User: The target is a SPOR domain-containing protein from Bacteroidota: MEIYASYSSDSEYYTIQVGFGTYQRAENLKSQVDVDFPGWNSKIVFDSPTYRVHVGKFKTKLEAERRFIEVRQKYPASLLLRPEKSLR
The starting design is a nanobody (VHH): QVKLQESGGGLVQPGESLTLSCAVSVRISSLYVTGWYRQAPGKQREMVASILSSGLIYYLDSVKGRFTVSRDNTKNTVKLQMNSLKPEDTAIYYCNALKVRRRGAIAYWGQGTQVTVSS

This is the structural model for those sequences.
Amino acid sequence: MEIYASYSSDSEYYTIQVGFGTYQRAENLKSQVDVDFPGWNSKIVFDSPTYRVHVGKFKTKLEAERRFIEVRQKYPASLLLRPEKSLR
Amino acid sequence: QVKLQESGGGLVQPGESLTLSCAVSVRISSLYVTGWYRQAPGKQREMVASILSSGLIYYLDSVKGRFTVSRDNTKNTVKLQMNSLKPEDTAIYYCNALKVRRRGAIAYWGQGTQVTVSS
């Protein structure tokens, strides 16, 4: 049983949530993430009442898990988000 | 909330083995990721080994074939078997766990245990 089944992205792809908090905390975190993972498509997503920093867009679970390990080397509190349609 | 306590570190000679243990205060099956990081003086922290709840196991390239990470659900411990130790393995080793929460995940760390491989 996969632990993250109740934590889905609203997107058609897997992504990695690096952290969350106030907007200022999210901006600071995104800036660091862009340095650590250049070209990985980071963004800030609002999920009331917090702002979330996501990095990466991955189509498959295998690729997503490999990239998740890379992210965790620098951001150990990261969470892999699965797409809502991944159960198909 | 989650407490992690490492043990088993020490001073050894090159080529010797050590087993690190990490006692976990919650059921290990409730943790999304468990594993080991290390940090040598003057270096950045690096991931040594991780076990995901999916069953995926990661090892740092320089320890592959020498180190084995495992979980013992009965004893509620995470172990790192370290064989053929080299001076380059000298570091503080930290147990790490990730627990999924309502709005994300929380990483927990042990205090660390020193491993010293003499030259």
């Amino acid at each position: 049983m996969e632990i993250y089944a109740s934590y889905s992205s609203d997107s058609e792809y897997y992504t990695i949530q690096v952290g969350f908090g106030t907007y200022q905390r999210a901006e600071n975190l995104k800036s660091q993430v862009d340095v650590d993972f250049p070209g990985w498509n980071s963004k800030i997503v609002f999920d009331s009442p917090t702002y979330r920093v996501h990095v990466g867009k991955f189509k498959t679970k295998l690729e997503a898990e490999r990239r998740f390990i890379e992210v965790r080397q620098k951001y150990p509190a990261s969470l892999l988000l699965r797409p809502e349609k991944s159960l198909r | 909330q989650v407490k992690l306590q490492e043990s088993g570190g020490g001073l050894v000679q090159p080529g010797e083995s050590l087993t690190l243990s990490c006692a976990v205060s919650v059921r290990i099956s409730s943790l999304y990721v468990t594993g080991w990081y290390r940090q040598a003086p003057g270096k950045q922290r690096e991931m040594v080994a991780s076990i995901l709840s999916s069953g995926l196991i990661y090892y740092l390239d320089s320890v592959k074939g020498r180190f084995t990470v495992s979980r013992d659900n009965t004893k509620n411990t995470v172990k790192l078997q370290m064989n053929s130790l080299k001076p380059e393995d000298t570091a503080i080793y930290y147990c790490n766990a990730l627990k999924v929460r309502r709005r994300g995940a929380i990483a927990y760390w042990g205090q660390g245990t020193q491993v010293t491989v003499s030259s």
How does it sit?

Expert: Structures and binding effects here are all computed, with no experimental test. Numbering is sequential along each chain, not an antibody scheme.

The binder's CDR1, CDR2 and framework cover a target helix bearing Glu65, Phe68, Ile69, Arg72 and Gln73. CDR3 lies along target Pro76, Ala77 and Leu79 and reaches strand residues Gln17 and Arg52. Each step changes the parent, the best binder so far.

User: The first step is L52I. This CDR2 leucine rests on target Glu65 and Phe68. What happens?

Expert: It is predicted to be tolerated, and the parent stays. Isoleucine contacts target Phe68 and Ile69 instead, apparently an even trade.

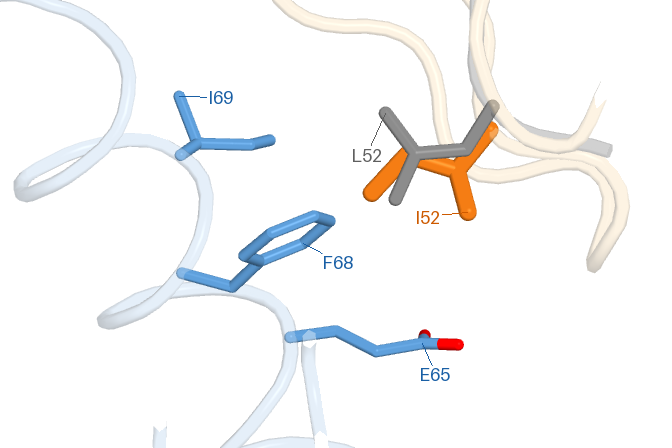
L52I beside target Glu65, Phe68 and Ile69, with the old side chain gray, the new one orange and target residues blue. Throughout, dashed lines are the polar contacts of just the one model drawn; the discussion ignores those that don't recur across predictions.

User: What about S53D+L98F+R102K? Leu98 contacts target Ala77, while Ser53 and Arg102 graze target Ile3 and Tyr7, respectively.

Expert: The ranking hardly moves, so the parent remains. Phe98 spans target Arg72, Pro76 and Ala77, while Asp53 and Lys102 make no lasting contact. Losses elsewhere, including binder Tyr37's hydrogen bond to the target Arg72 backbone, may offset the added packing.

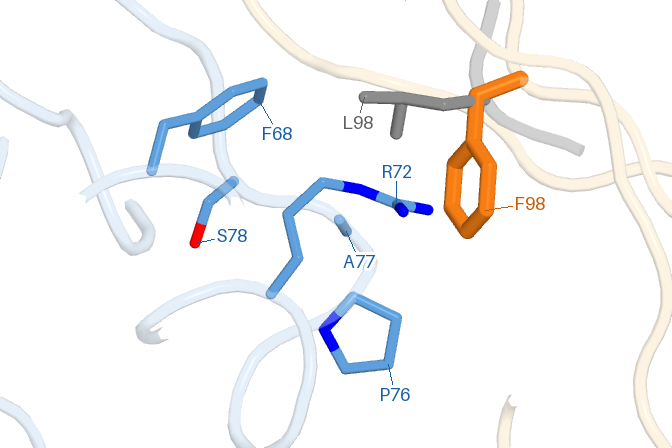
L98F with target Arg72, Pro76 and Ala77.

User: And V100P, where the CDR3 valine brushes target Leu79?

Expert: It is predicted to be neutral and is not kept. Proline only skims target Ile3, so this position seems to contribute little.

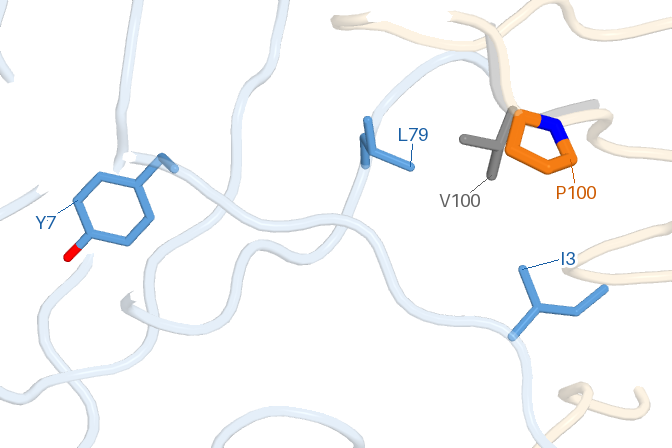
V100P with target Ile3, Tyr7 and Leu79.

User: Next is S30R+Y32I+Y58Q. Ser30 grazes target Ile3, Tyr32 lies against target Phe68 and Leu79, and Tyr58 contacts target Ile69 and hydrogen-bonds to Gln73.

Expert: This is a large predicted loss, with no reliable placement of the binder. Removing both aromatic rings may be responsible, but the substitutions cannot be separated.

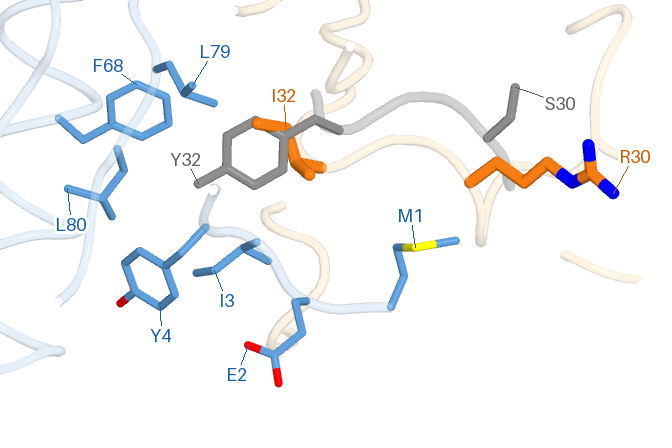
Y32I and S30R with target Ile3, Phe68 and Leu79.

User: How does S53G fare, given that this CDR2 serine hardly reaches target Ile3?

Expert: It ranks worse. Glycine has no stable contact, and binder Met47 loses target Gln73. Extra loop flexibility is a possible cause.

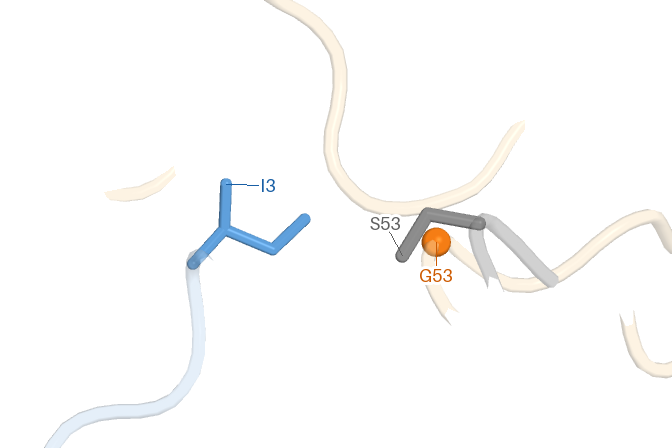
S53G near target Ile3.

User: And S53L, at the same serine?

Expert: That is expected to hurt. Leucine merely brushes target Tyr4, and binder Tyr37 leaves target Pro76. With both smaller and larger residues ranking lower, serine may suit the loop's shape, though the contacts do not settle this.

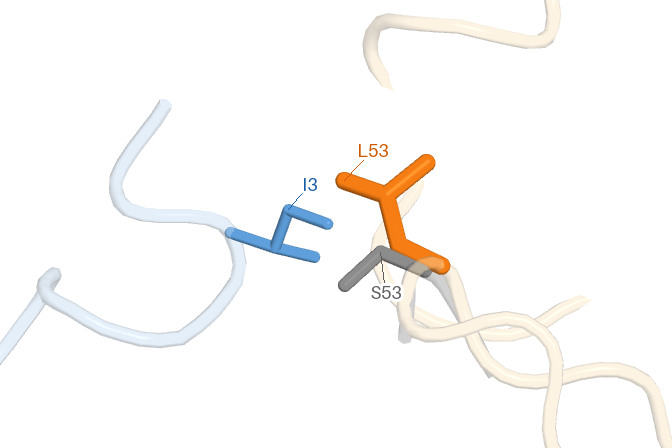
S53L near target Ile3.

User: What of Y32F+S53T+A107G? Tyr32 rests on target Phe68 and Leu79, Ser53 skims target Ile3, and Ala107 sits on target Pro76 and Ala77.

Expert: These modest changes are predicted to be very damaging together. No dependable pose emerges to show which is at fault.

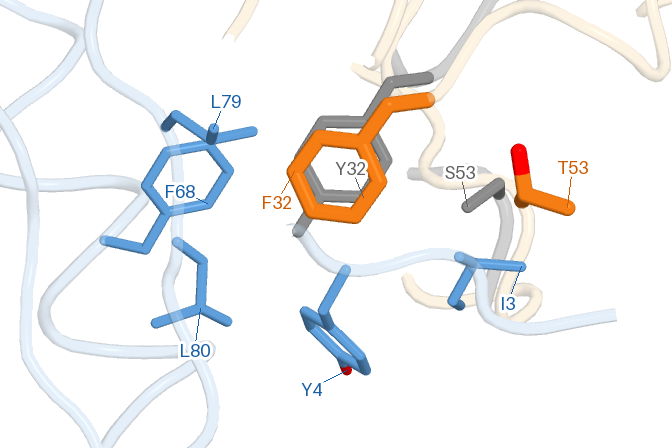
Y32F and S53T with target Ile3, Phe68 and Leu79.

User: Now R103H. This CDR3 arginine's backbone hydrogen-bonds to target Gln17 and Arg52. It also bonds to the target Ser48 backbone, and its charge lies near Arg52.

Expert: A predicted gain makes this the new parent. His103 keeps the backbone bonds, gives up target Ser48, packs against target Phe20 and Pro49, and adds a hydrogen bond to Arg52. A mostly neutral ring probably relieves repulsion between positive charges while improving packing.

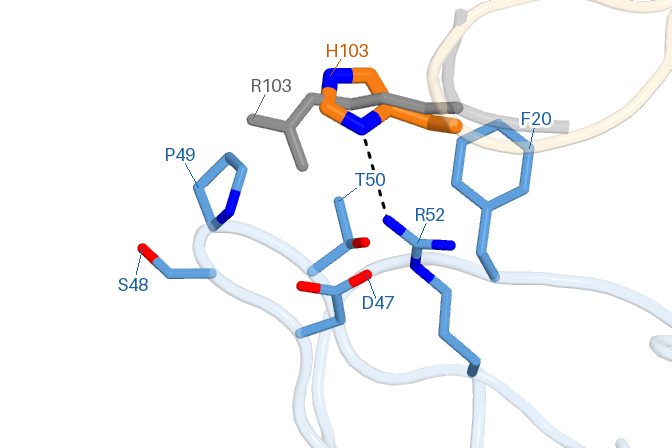
R103H with target Phe20, Ser48, Pro49 and Arg52.

User: What does Y58K do to the CDR2 tyrosine that meets target Ile69 and Gln73?

Expert: It ranks far worse, and the complex becomes uncertain. Lysine probably cannot replace a ring that both covers a hydrophobic side chain and positions a hydroxyl for bonding. That also fits the earlier loss involving Y58Q.

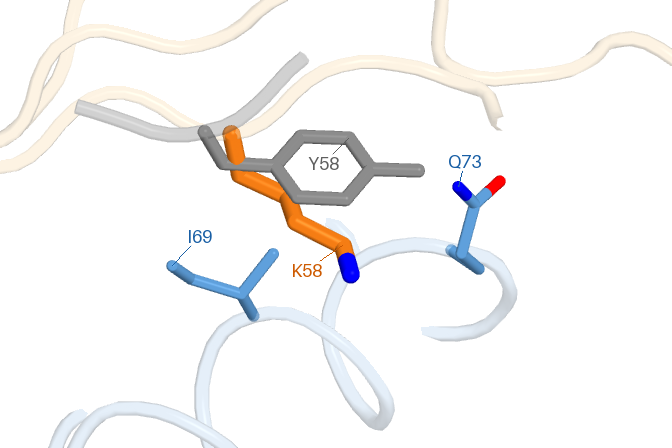
Y58K with target Ile69 and Gln73.

User: Consider S54Y+G104T+A107F. Ser54 touches target Glu2 and hydrogen-bonds to Glu65, Gly104 grazes target Gln17, Phe20 and Leu79, and Ala107 contacts target Ala77.

Expert: The set is expected to hurt badly. Thr104 meets target Phe20 and Phe107 covers target Pro76 and Ala77, but Tyr54 loses the Glu65 bond. The binder shifts, separating its Tyr37 from target Arg72 and Pro76. The combined bulk may not fit the original pose.

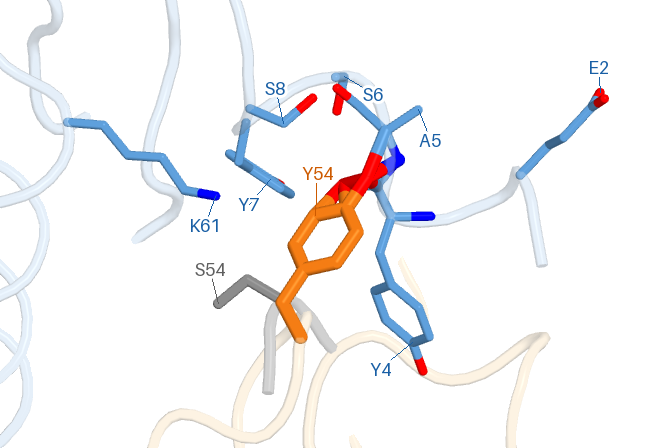
S54Y with target Glu2, Tyr4 and Lys61.

User: And A105Y, where the CDR3 alanine sits against target Leu79?

Expert: The predicted loss is large, with no trustworthy pose. There is probably too little room for a ring here.

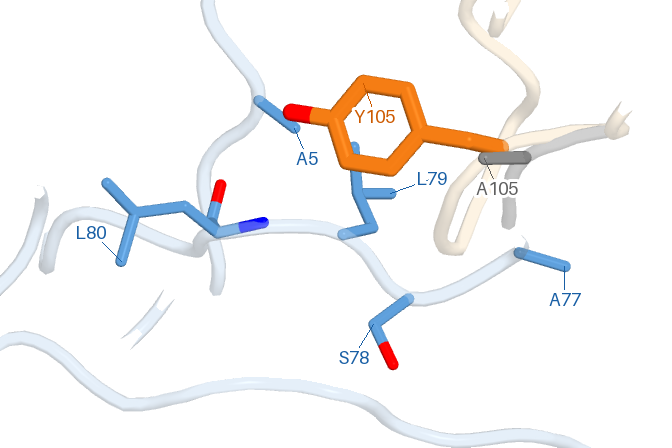
A105Y laid onto the parent's pose, with target Ala77, Ser78 and Leu79.

User: How about S29G+V33D+S53G? Ser29 skims target Ile3, Val33 contacts target Phe68 and Arg72, and Ser53 now packs against Ile3 and bonds to its backbone.

Expert: It ranks much worse. Asp33 forms a salt bridge with target Arg72 but loses Phe68, and neither glycine holds a contact. Placing a charge beside a hydrophobic patch may be costly, although S53G already ranked worse alone.

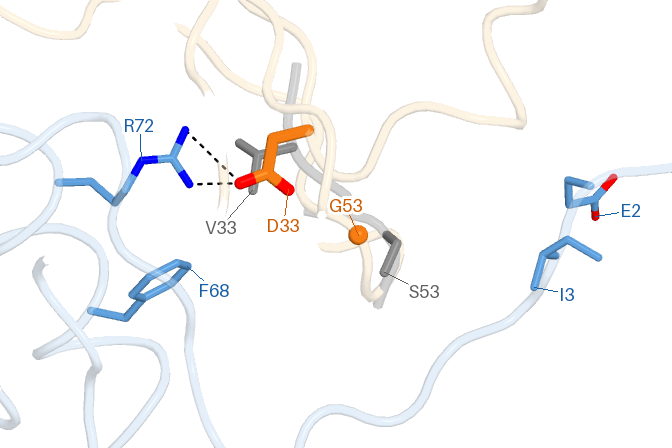
V33D and S53G with target Ile3, Phe68 and Arg72.

User: What about S30A, at a CDR1 serine just within reach of target Ile3?

Expert: It is predicted to be tolerated, without replacing the parent. Alanine makes the same faint contact, so the hydroxyl looks dispensable.

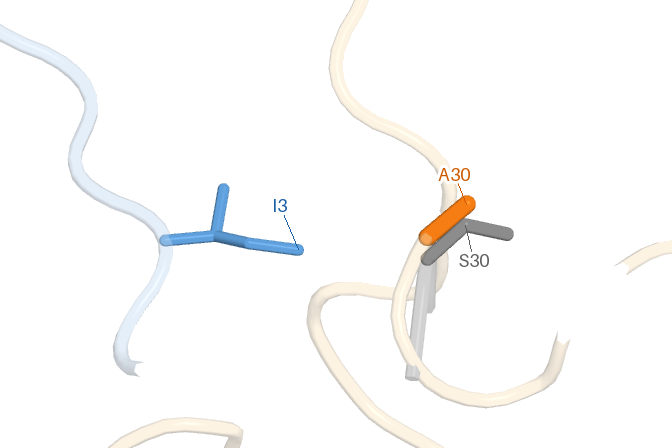
S30A near target Ile3.

User: Its neighbor also only grazes target Ile3. What does L31S do?

Expert: It is predicted to be severely damaging, leaving the pose unresolved. So faint a contact does not explain this; leucine may instead support CDR1's fold.

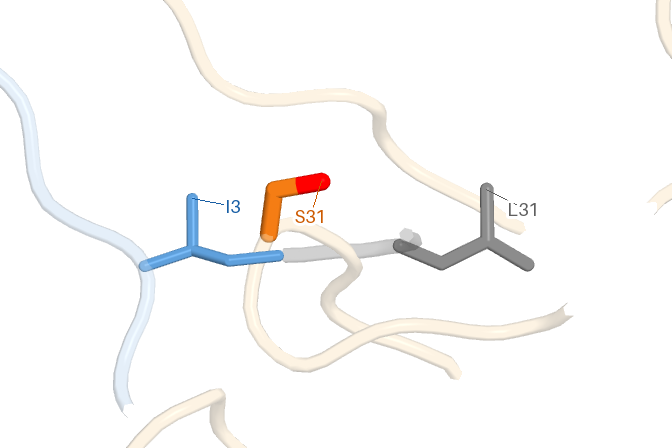
L31S laid onto the parent's pose, near target Ile3.

User: Next comes S29M+V33K+G104P. Val33 lies on target Phe68 and Arg72, Ser29 brushes target Ile3, and Gly104 skims target Gln17, Phe20 and Leu79.

Expert: The trio ranks far worse and has no convincing pose. Lysine could repel target Arg72, or proline could distort CDR3, but neither is tested alone.

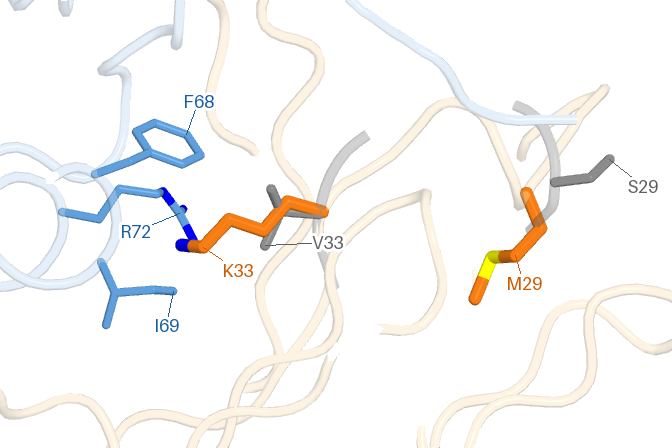
V33K and S29M laid onto the parent's pose, with target Phe68, Ile69 and Arg72.

User: And Y32R+T34V+V100P? Tyr32 contacts target Ile3, Phe68 and Leu79, Thr34 has no lasting contact, and Val100 grazes target Ile3, Ala5 and Leu79.

Expert: This is predicted to be advantageous and becomes the parent, with all its substitutions kept. Arg32 retains only target Leu79, while Val34 and Pro100 have no stable contacts. Binder Ser53 and Ser54 also release target Ile3 and Glu2. The contacts do not explain the gain, and no single substitution can take credit.

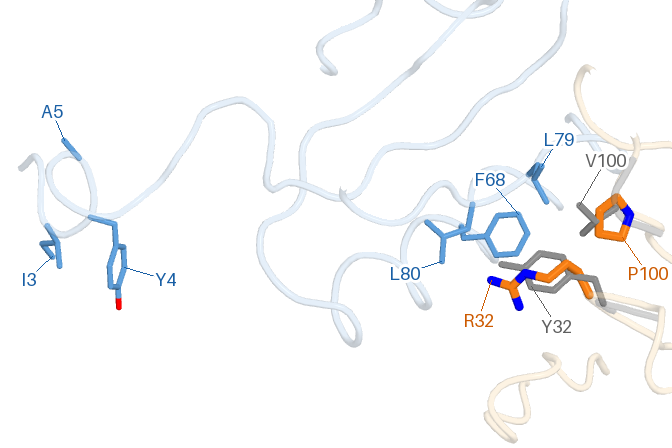
Y32R and V100P with target Ile3, Phe68 and Leu79.

User: What about R101I, where the CDR3 arginine makes no steady contact with the target?

Expert: It is expected to help and is carried forward. Ile101 packs against target Phe20, and binder His103 gains target Thr50. A hydrophobic side chain likely makes better use of the nearby aromatic ring.

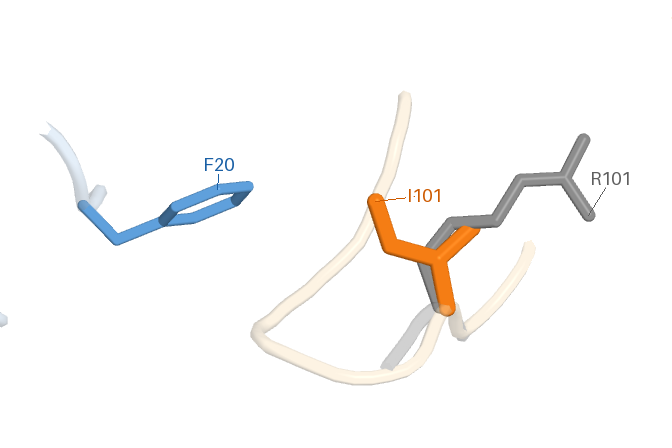
R101I beside target Phe20.

User: And L98Y, at the leucine touching target Ala77?

Expert: It brings a large predicted loss and no credible pose. Phenylalanine was tolerated here with other substitutions in an earlier parent, so ring size alone is a poor explanation. The hydroxyl or the altered CDR3 may matter.

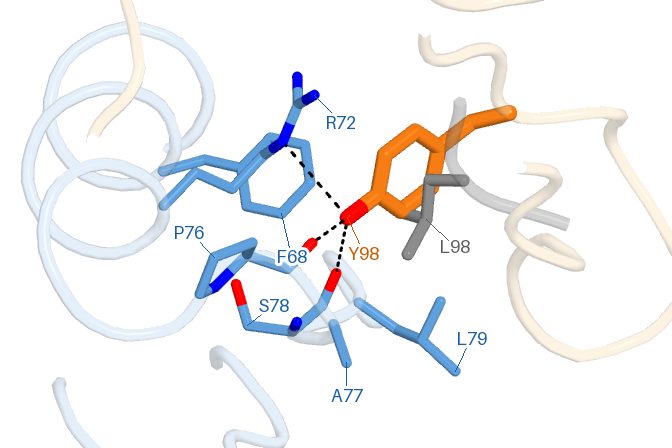
L98Y with target Arg72, Pro76 and Ala77.

User: Which design is best overall?

Expert: The one carrying Y32R+T34V+V100P+R101I+R103H ranks far better than the start, with a confidently predicted interface.
Its sequence is: QVKLQESGGGLVQPGESLTLSCAVSVRISSLRVVGWYRQAPGKQREMVASILSSGLIYYLDSVKGRFTVSRDNTKNTVKLQMNSLKPEDTAIYYCNALKPIRHGAIAYWGQGTQVTVSS

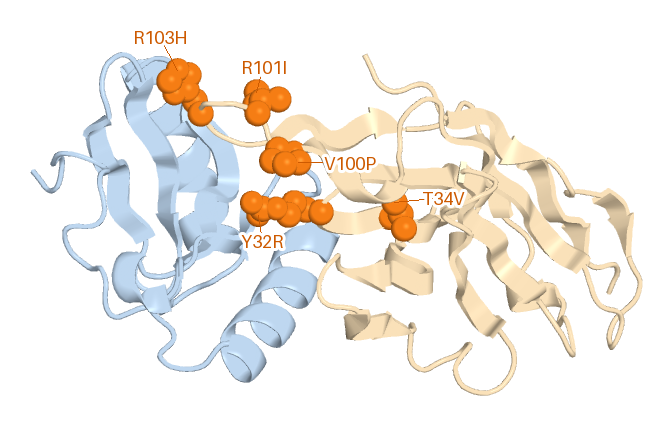
The final complex, with the target pale blue, the binder pale orange and side chains differing from the start as orange spheres.

User: What does this target want from a binder?

Expert: The predictions favor hydrophobic cover over target Phe68 and Ile69, supplied by binder Val33, Met47, Leu52 and Tyr58. Around it sit hydrogen bonds from binder Ser54 to target Glu65, Tyr58 to Gln73, and Tyr37 and Asn96 to Arg72. Target Pro76, Ala77 and Leu79 meet nonpolar groups on binder Leu98, Ala105, Ala107 and Trp109. At the strands, the predictions favor a hydrophobic residue at binder position 101 against target Phe20, and a mostly neutral, hydrogen-bonding ring at binder position 103 beside target Arg52.

In the binder, they favor keeping Leu31 and Ser53, and avoiding lysine at 58, tyrosine at 98 or 105, and arginine at 103. Charge at 33 also looks risky, though that evidence comes only from combined substitutions.